Interviewer: What is the target, and where does the binder sit?

Designer: It is a phage tail assembly chaperone-like domain-containing protein from Pseudomonadota, possibly just one domain of it. A 69-residue helical minibinder lies against its strands and nearby loops, a hydrophobic patch bordered by acidic residues. All structures and binding effects here are computed, not measured.

Interviewer: The target sequence is: MHIRLTNGNPEKYTVWQLRRDNPQTSFPAEISDSTLADYGVFPVTPTERPDVDPRTERLEEGTPILIDGQWTQQWWIVALTDDEIAARDEAQGDQIRAERTQRLSDTDWTQVDDAPLSNGQKAAWAAYRQALRDIPQQGGFPWDVVWPETP

The starting binder is: SEEEKREAREKAEKLLEAIEKYDPRNEEYRILGKQVIQNFQAFLKKKFTKRSIDYQIQQFRKIKEKLLQ

The predicted pose of the binder on its target:
Amino acid sequence: MHIRLTNGNPEKYTVWQLRRDNPQTSFPAEISDSTLADYGVFPVTPTERPDVDPRTERLEEGTPILIDGQWTQQWWIVALTDDEIAARDEAQGDQIRAERTQRLSDTDWTQVDDAPLSNGQKAAWAAYRQALRDIPQQGGFPWDVVWPETP
Amino acid sequence: SEEEKREAREKAEKLLEAIEKYDPRNEEYRILGKQVIQNFQAFLKKKFTKRSIDYQIQQFRKIKEKLLQ
């Protein structure tokens, strides 16, 4: 939210740190921008977060740049390491499998002998449930999954 | 692809060179140019994809336009 200039270099800094670093100073509950400026402390203007690829990228805040008198937030899109990608692949696969388990559980009733379904309807539900079980075999698993439609 | 990453990096380096050659008479623009160069050099030390470097090029082009008005 704020930066402090040290030899012209912006560093992340908070109003809480200002109070802590100046314990002998009686600051009001709301410290004005002009008072902050006396201590080399300036607000950072927020910018819109870019979209990132959820599998391969993360967002990192870059060093603010002074534009038209305003310290302006910068975003960096940073590539994940292979290990980080593998962890995201695993987590995404776990999420898909959990959703599959829920959809199988929600349709268990279609497979009991006394379900109010014709033999054709039972067969359609069984095919649906088999497509669910086959999801991990899809080429797009776990990031581009095709969910079967219910009968 | 690796080819697309190499091309994007080359574009970014050419943009950086153009900013470095800019010699504004206005002190504000000179300071901004220095900040842009430092920020971009710090970004280039990160691992990036073609899409991530294209995004950064677009952002730095917007800043360069302000330097040149």

What holds them together?

Designer: On the binder's second helix, Q35 and N39 hydrogen-bond to the target's backbone, while N39, A42 and F43 gather around target W76. The following loop and third helix add salt bridges, from K46 to target E60 and R51 to target E57. Each mutant is made from and compared with the template, the best design so far.

Interviewer: Which direction does binding move with F43Y, K46R and K47P together?

Designer: Nowhere; the prediction stays flat. Y43 adds a hydrogen bond to target I77's backbone, and P47 keeps the backbone bond with target A79. R46 still pairs with target E60 but approaches the positive target R58, and both it and binder N39 lose contact with target W76. Gains and losses may cancel, and the template stays.

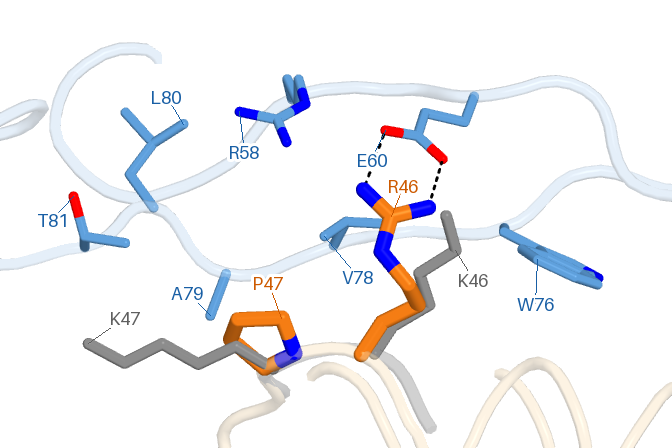
K46R and K47P near target R58, E60, W76, V78 and A79, with old side chains gray, new ones orange and target residues blue. Here and below, any dashes link polar atoms that lie close in one sampled model; some don't hold up in repeat predictions, and the text doesn't count them.

Interviewer: Do Q35I, F48I and K66R improve binding?

Designer: No, predicted binding is far worse, and the binder cannot be placed reliably. In the template, Q35 hydrogen-bonds to target L66's backbone, F48 grazes target A79, and K66 rests on target I67. Isoleucine cannot make glutamine's bond, a possible cause, though any of the three could contribute.

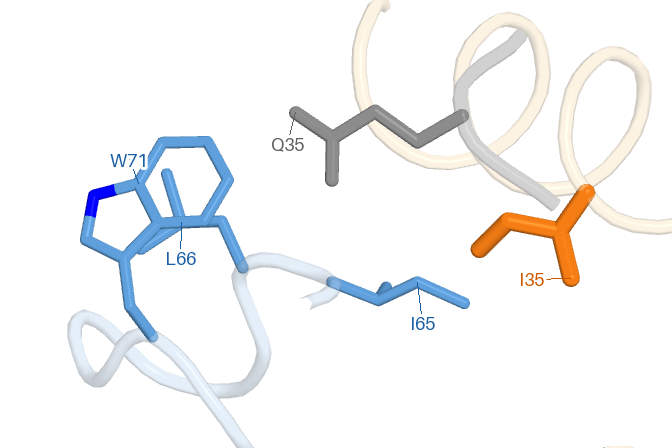
Q35I overlaid on the template's pose, near target I65, L66 and W71.

Interviewer: Is Y55R favourable or unfavourable?

Designer: Unfavourable, as modelled. This third-helix tyrosine lies against target P50 and I77. Arginine keeps the P50 contact and hydrogen-bonds to target W75's backbone, but leaves I77. A flexible, charged chain probably covers that nonpolar surface less well than a ring.

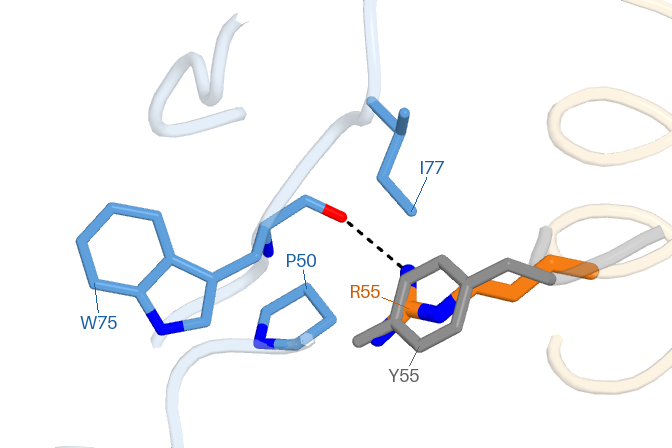
Y55R beside target P50, W75 and I77.

Interviewer: Which way does binding go with L32M, Q35D and Q56N?

Designer: Sharply downward in the prediction, with no dependable bound arrangement. Originally, L32 only brushes target I65 through I67, and Q56 skims target W75 and W76. Aspartate at 35 is shorter than glutamine and lacks its hydrogen-bond donor, which may break the link to target L66, but its effect is not isolated.

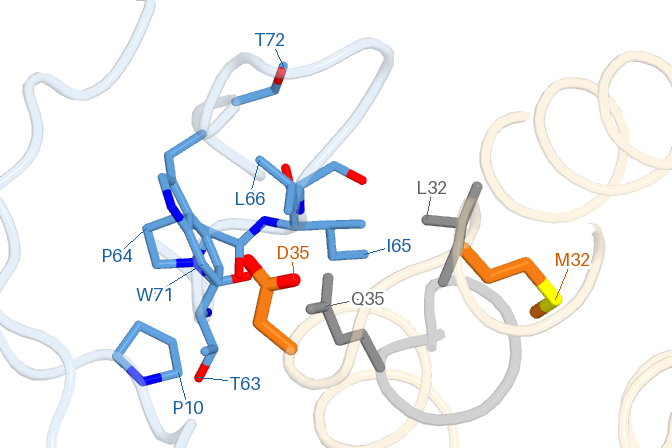
Q35D and L32M overlaid on the template's pose, near target I65, L66 and W71.

Interviewer: Does combining T49N, Y55W and Q56L help?

Designer: No, computed binding is much worse, and the binder's position becomes uncertain. The mutations alter the loop threonine that hydrogen-bonds to target E57, enlarge the ring on target P50 and I77, and remove a polar group near target W75. The contacts cannot say which matters most.

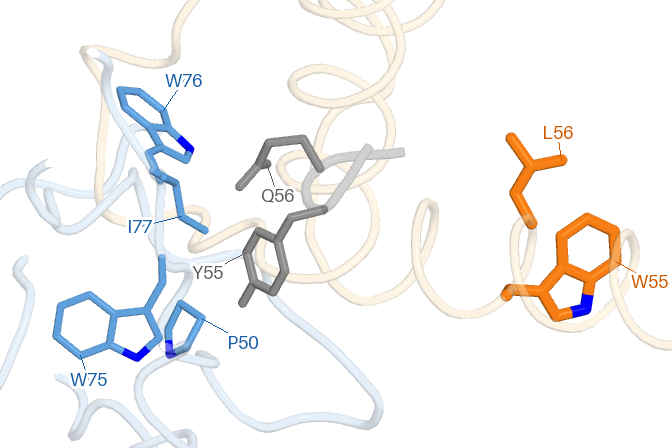
Y55W and Q56L overlaid on the template's pose, near target P50, W75, W76 and I77.

Interviewer: How would you class N39Y, favourable or unfavourable?

Designer: Unfavourable, by prediction. Asparagine hydrogen-bonds to target T63's backbone and to W76, while nestling against I65 and W76. Tyrosine retains only the W76 packing. The binder shifts, gaining contacts with target L66 and V78 but pulling its own F43 and K46 off W76. The ring seems too bulky here.

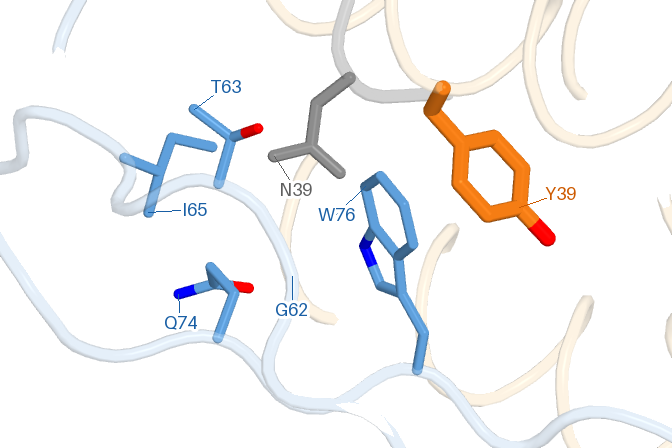
N39Y among target T63, I65 and W76.

Interviewer: Where does N39K take binding?

Designer: Downward, in the model. Lysine also touches target W76 while giving up the hydrogen bonds and the contact with target I65. Since two very different replacements lose the same interactions, asparagine's compact amide is probably what suits this spot.

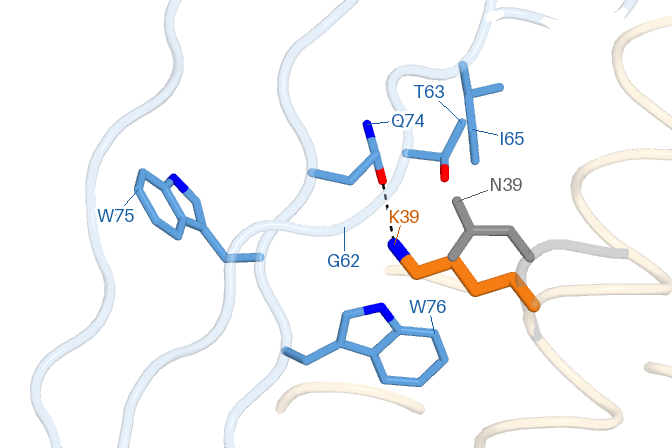
N39K among target T63, I65, Q74 and W76.

Interviewer: Do Q35K, K46F and S52Y improve binding?

Designer: No, it is predicted to be far worse, with no trustworthy placement. The mutant replaces the glutamine bonded to target L66, removes the charge paired with target E60, and puts a large ring where a small serine meets target I77. Each is a plausible cost.

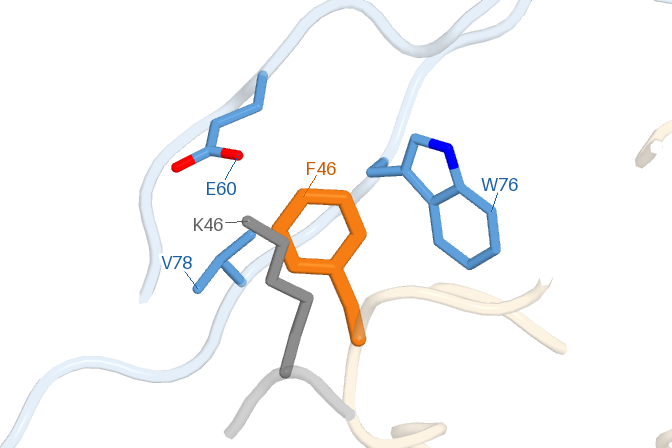
K46F near target E60, W76 and V78.

Interviewer: Are the loop mutations K46I, K47L and F48D favourable or unfavourable?

Designer: Strongly unfavourable, as computed, and no clear complex emerges. In the template, this loop meets target E60, W76, V78 and A79. Isoleucine cannot form the E60 salt bridge, and aspartate brings negative charge toward an acidic site. Losing F48 might also unsettle the loop, but these effects cannot be separated.

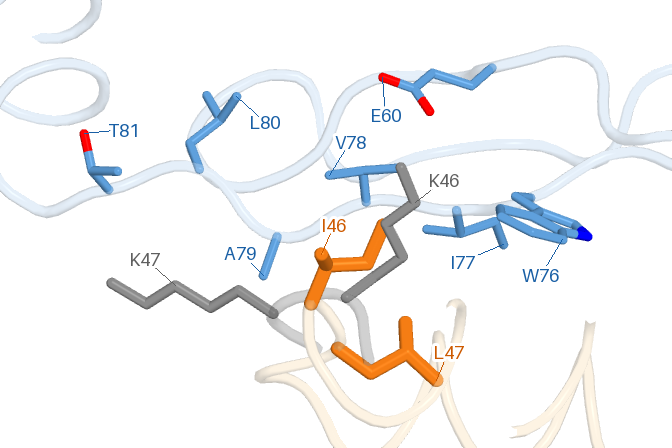
K47L and K46I near target E60, W76, V78 and A79.

Interviewer: Which direction does binding move with L32W?

Designer: Downward, the prediction says. Leucine on the second helix hardly reaches the target, whereas tryptophan lies against target L66, I67 and D68 and hydrogen-bonds to L66's backbone. Those contacts do not explain the decline; touching more of the target does not guarantee a better design.

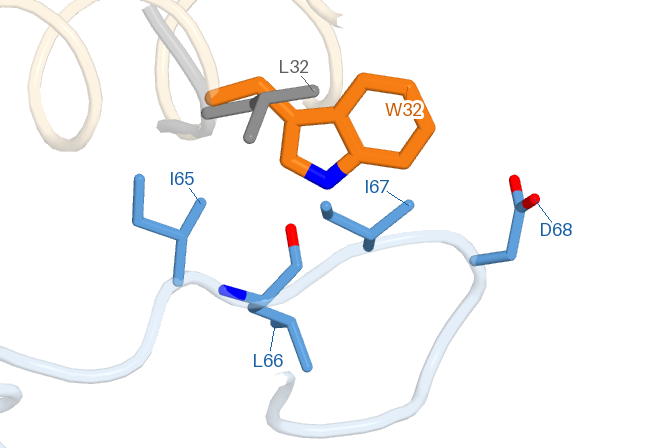
L32W beside target I65, L66, I67 and D68.

Interviewer: Does the mutant with N39P, K46M and S52G bind better?

Designer: No, it is expected to bind worse. P39 loses the hydrogen bonds to target T63 and W76, and proline may strain the helix. M46 stays against target W76 and V78 without the E60 salt bridge, and G52 keeps only faint contact with target I77. The decline fits the other N39 mutants, though the blame may be shared.

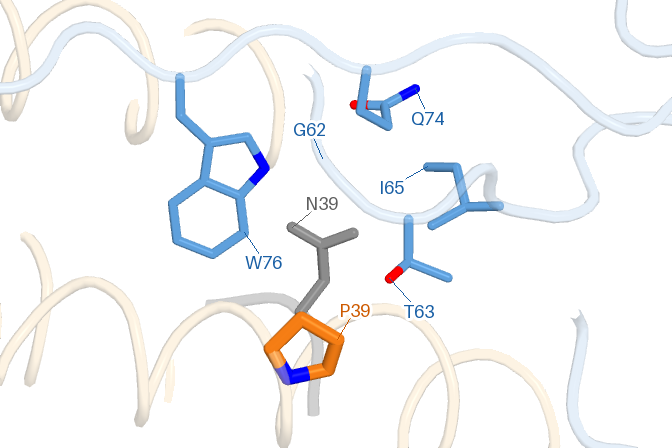
N39P near target T63, I65 and W76.

Interviewer: Is Y55F favourable or unfavourable?

Designer: Neither; it looks neutral in the model, so the template keeps tyrosine. Phenylalanine covers target P50 and I77 just as tyrosine does. Together with Y55R, this suggests that the ring matters and the hydroxyl is dispensable.

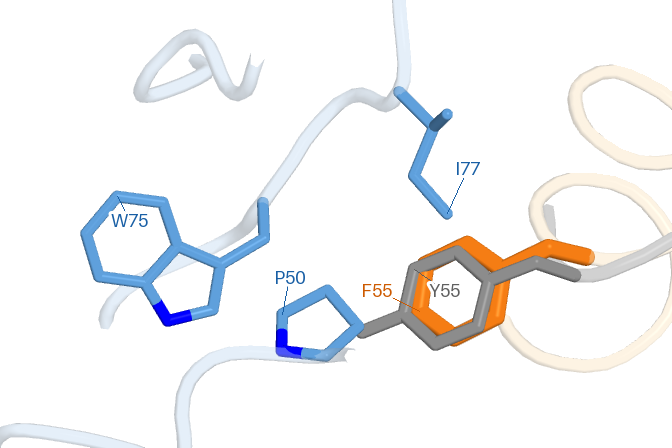
Y55F beside target P50, W75 and I77.

Interviewer: Which way does Q35V move binding?

Designer: Steeply downward, as predicted; this mutation alone leaves the binder without a reliable position. Valine is short, less suited to helices, and unable to make the side-chain hydrogen bond to target L66. Every mutant replacing Q35 so far fares similarly, suggesting that this glutamine is an anchor.

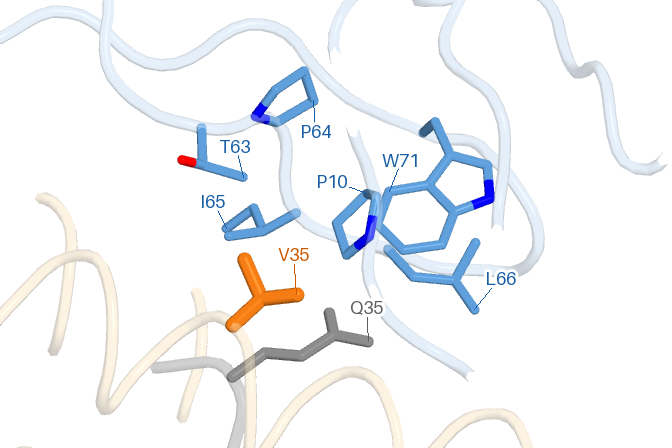
Q35V overlaid on the template's pose, near target I65, L66 and W71.

Interviewer: Do I37V, S52G and F60Y improve binding?

Designer: Yes, predicted binding improves greatly, and this becomes the template. Position 37 has no lasting target contact before or after. On the third helix, G52 eases off target I77, while Y60 newly grazes target I65, Q74 and W76. Binder T49 gains packing against target E57 and A79, and Y55 against target W75, although R51 loses its hydrogen bond to target D51's backbone.

The binder may settle more snugly, but no single mutation can take the credit. S52G also appears in the poorer mutant with N39P and K46M.

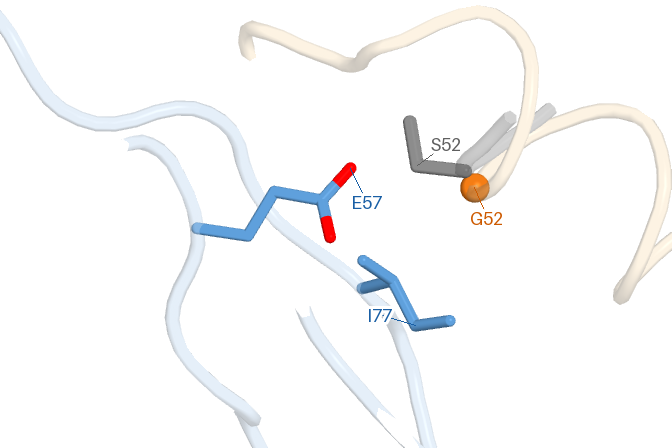
S52G near target E57 and I77.

Interviewer: On this template, is K47P favourable or unfavourable?

Designer: Favourable, by prediction, and it is carried forward. The backbone hydrogen bond with target A79 remains, while packing moves from A79 to V78. Binder V36 also gains contact with target I65. Proline may steady the loop in a suitable shape. Its earlier neutral result comes with F43Y and K46R on a different template, which could mask a benefit.

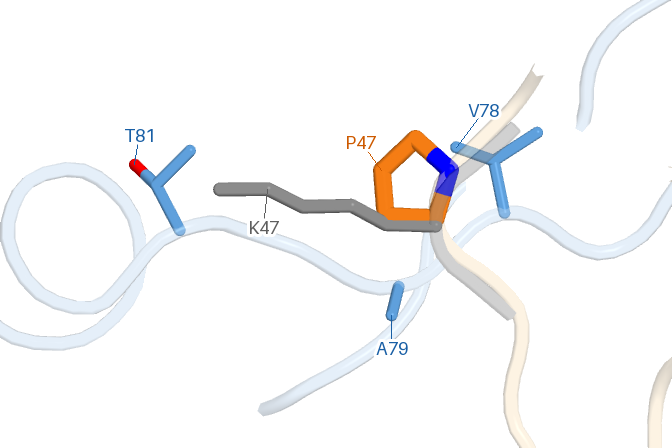
K47P beside target V78, A79 and T81.

Interviewer: Where does binding go with K64L?

Designer: Nowhere; computed binding stays about level, and lysine is kept. Neither side chain at this third-helix position makes sustained contact with the target, which probably explains the indifference despite some rearranged contacts elsewhere.

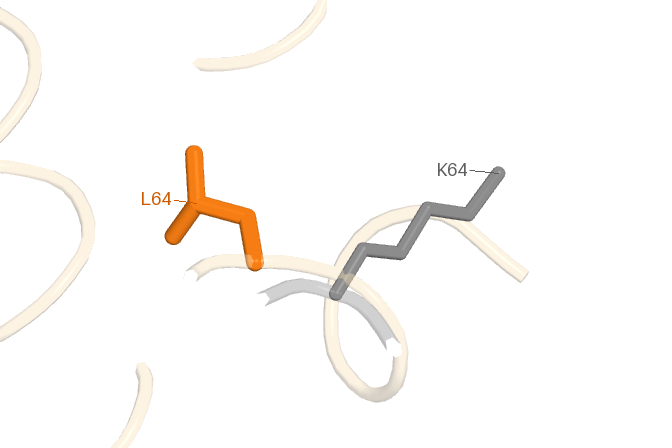
K64L, with no target residue close enough to be drawn.

Interviewer: Does P47I improve binding?

Designer: No, it makes modelled binding far worse. Isoleucine keeps the backbone bond with target A79, but its packing returns from V78 to A79. Binder K46 loses packing against target E60, and R51 against target E57 and I77. This suggests that proline contributes through its shape and rigidity, which hydrophobicity alone cannot replace.

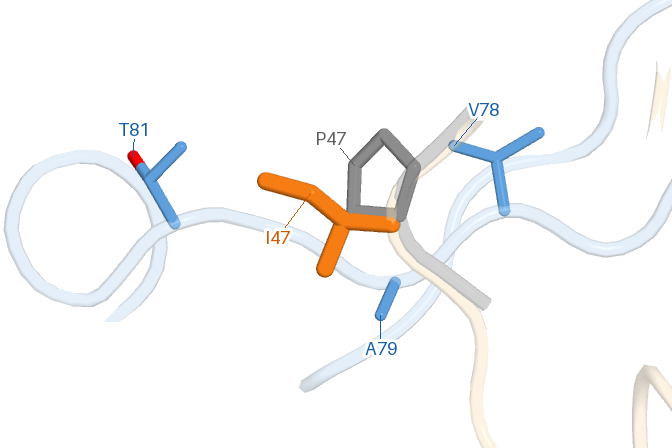
P47I beside target V78, A79 and T81.

Interviewer: Would you call F43M favourable or unfavourable?

Designer: Unfavourable, in the prediction. Methionine still meets target W76, but binder V36, P47 and R51 lose packing against target I65, V78 and E57, respectively. A rigid ring against the tryptophan may seat the binder better than a flexible chain.

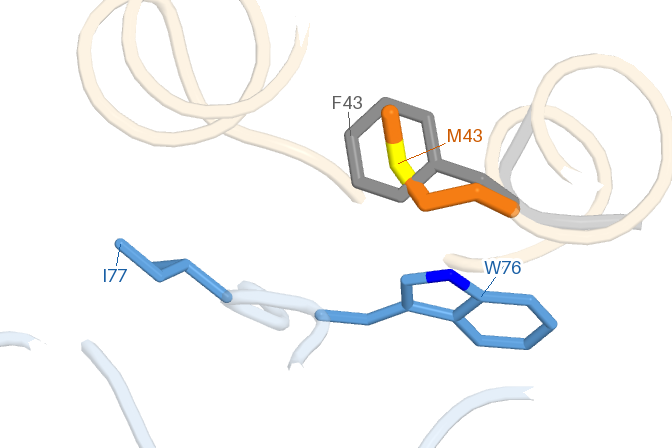
F43M beside target W76 and I77.

Interviewer: Taking stock, which design leads?

Designer: The best overall carries I37V, K47P, S52G and F60Y. It is predicted to bind far better than the starting design, with a confidently modelled interface.

Its sequence is: SEEEKREAREKAEKLLEAIEKYDPRNEEYRILGKQVVQNFQAFLKKPFTKRGIDYQIQQYRKIKEKLLQ

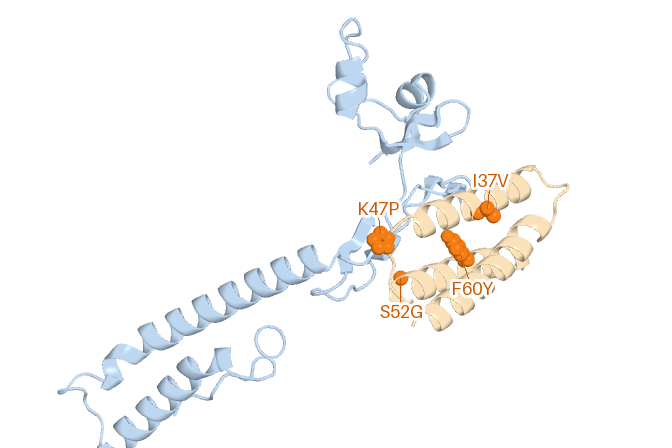
The whole final complex, with the target pale blue, the binder pale orange and side chains that differ from the start as orange spheres.

Interviewer: What does this target want from a binder?

Designer: The predictions favour amides that reach its backbone: binder Q35 for target L66, and N39 for target T63, with a further bond to W76. They favour aromatic rings on its hydrophobic patch: phenylalanine at 43 against target W76, and tyrosine or phenylalanine at 55 against target P50 and I77. In the loop, they prefer proline at 47 beside target V78 and A79. Binder V37, G52 and Y60 are favoured as a set.

The leading design also meets the acidic border, pairing binder K46 with target E60, T49 and R51 with target E57, and K66 with target D68, though none is tested alone. The predictions argue against replacing Q35 or N39, trading the rings at 43 and 55 for flexible chains, or putting tryptophan at 32 or isoleucine at 47.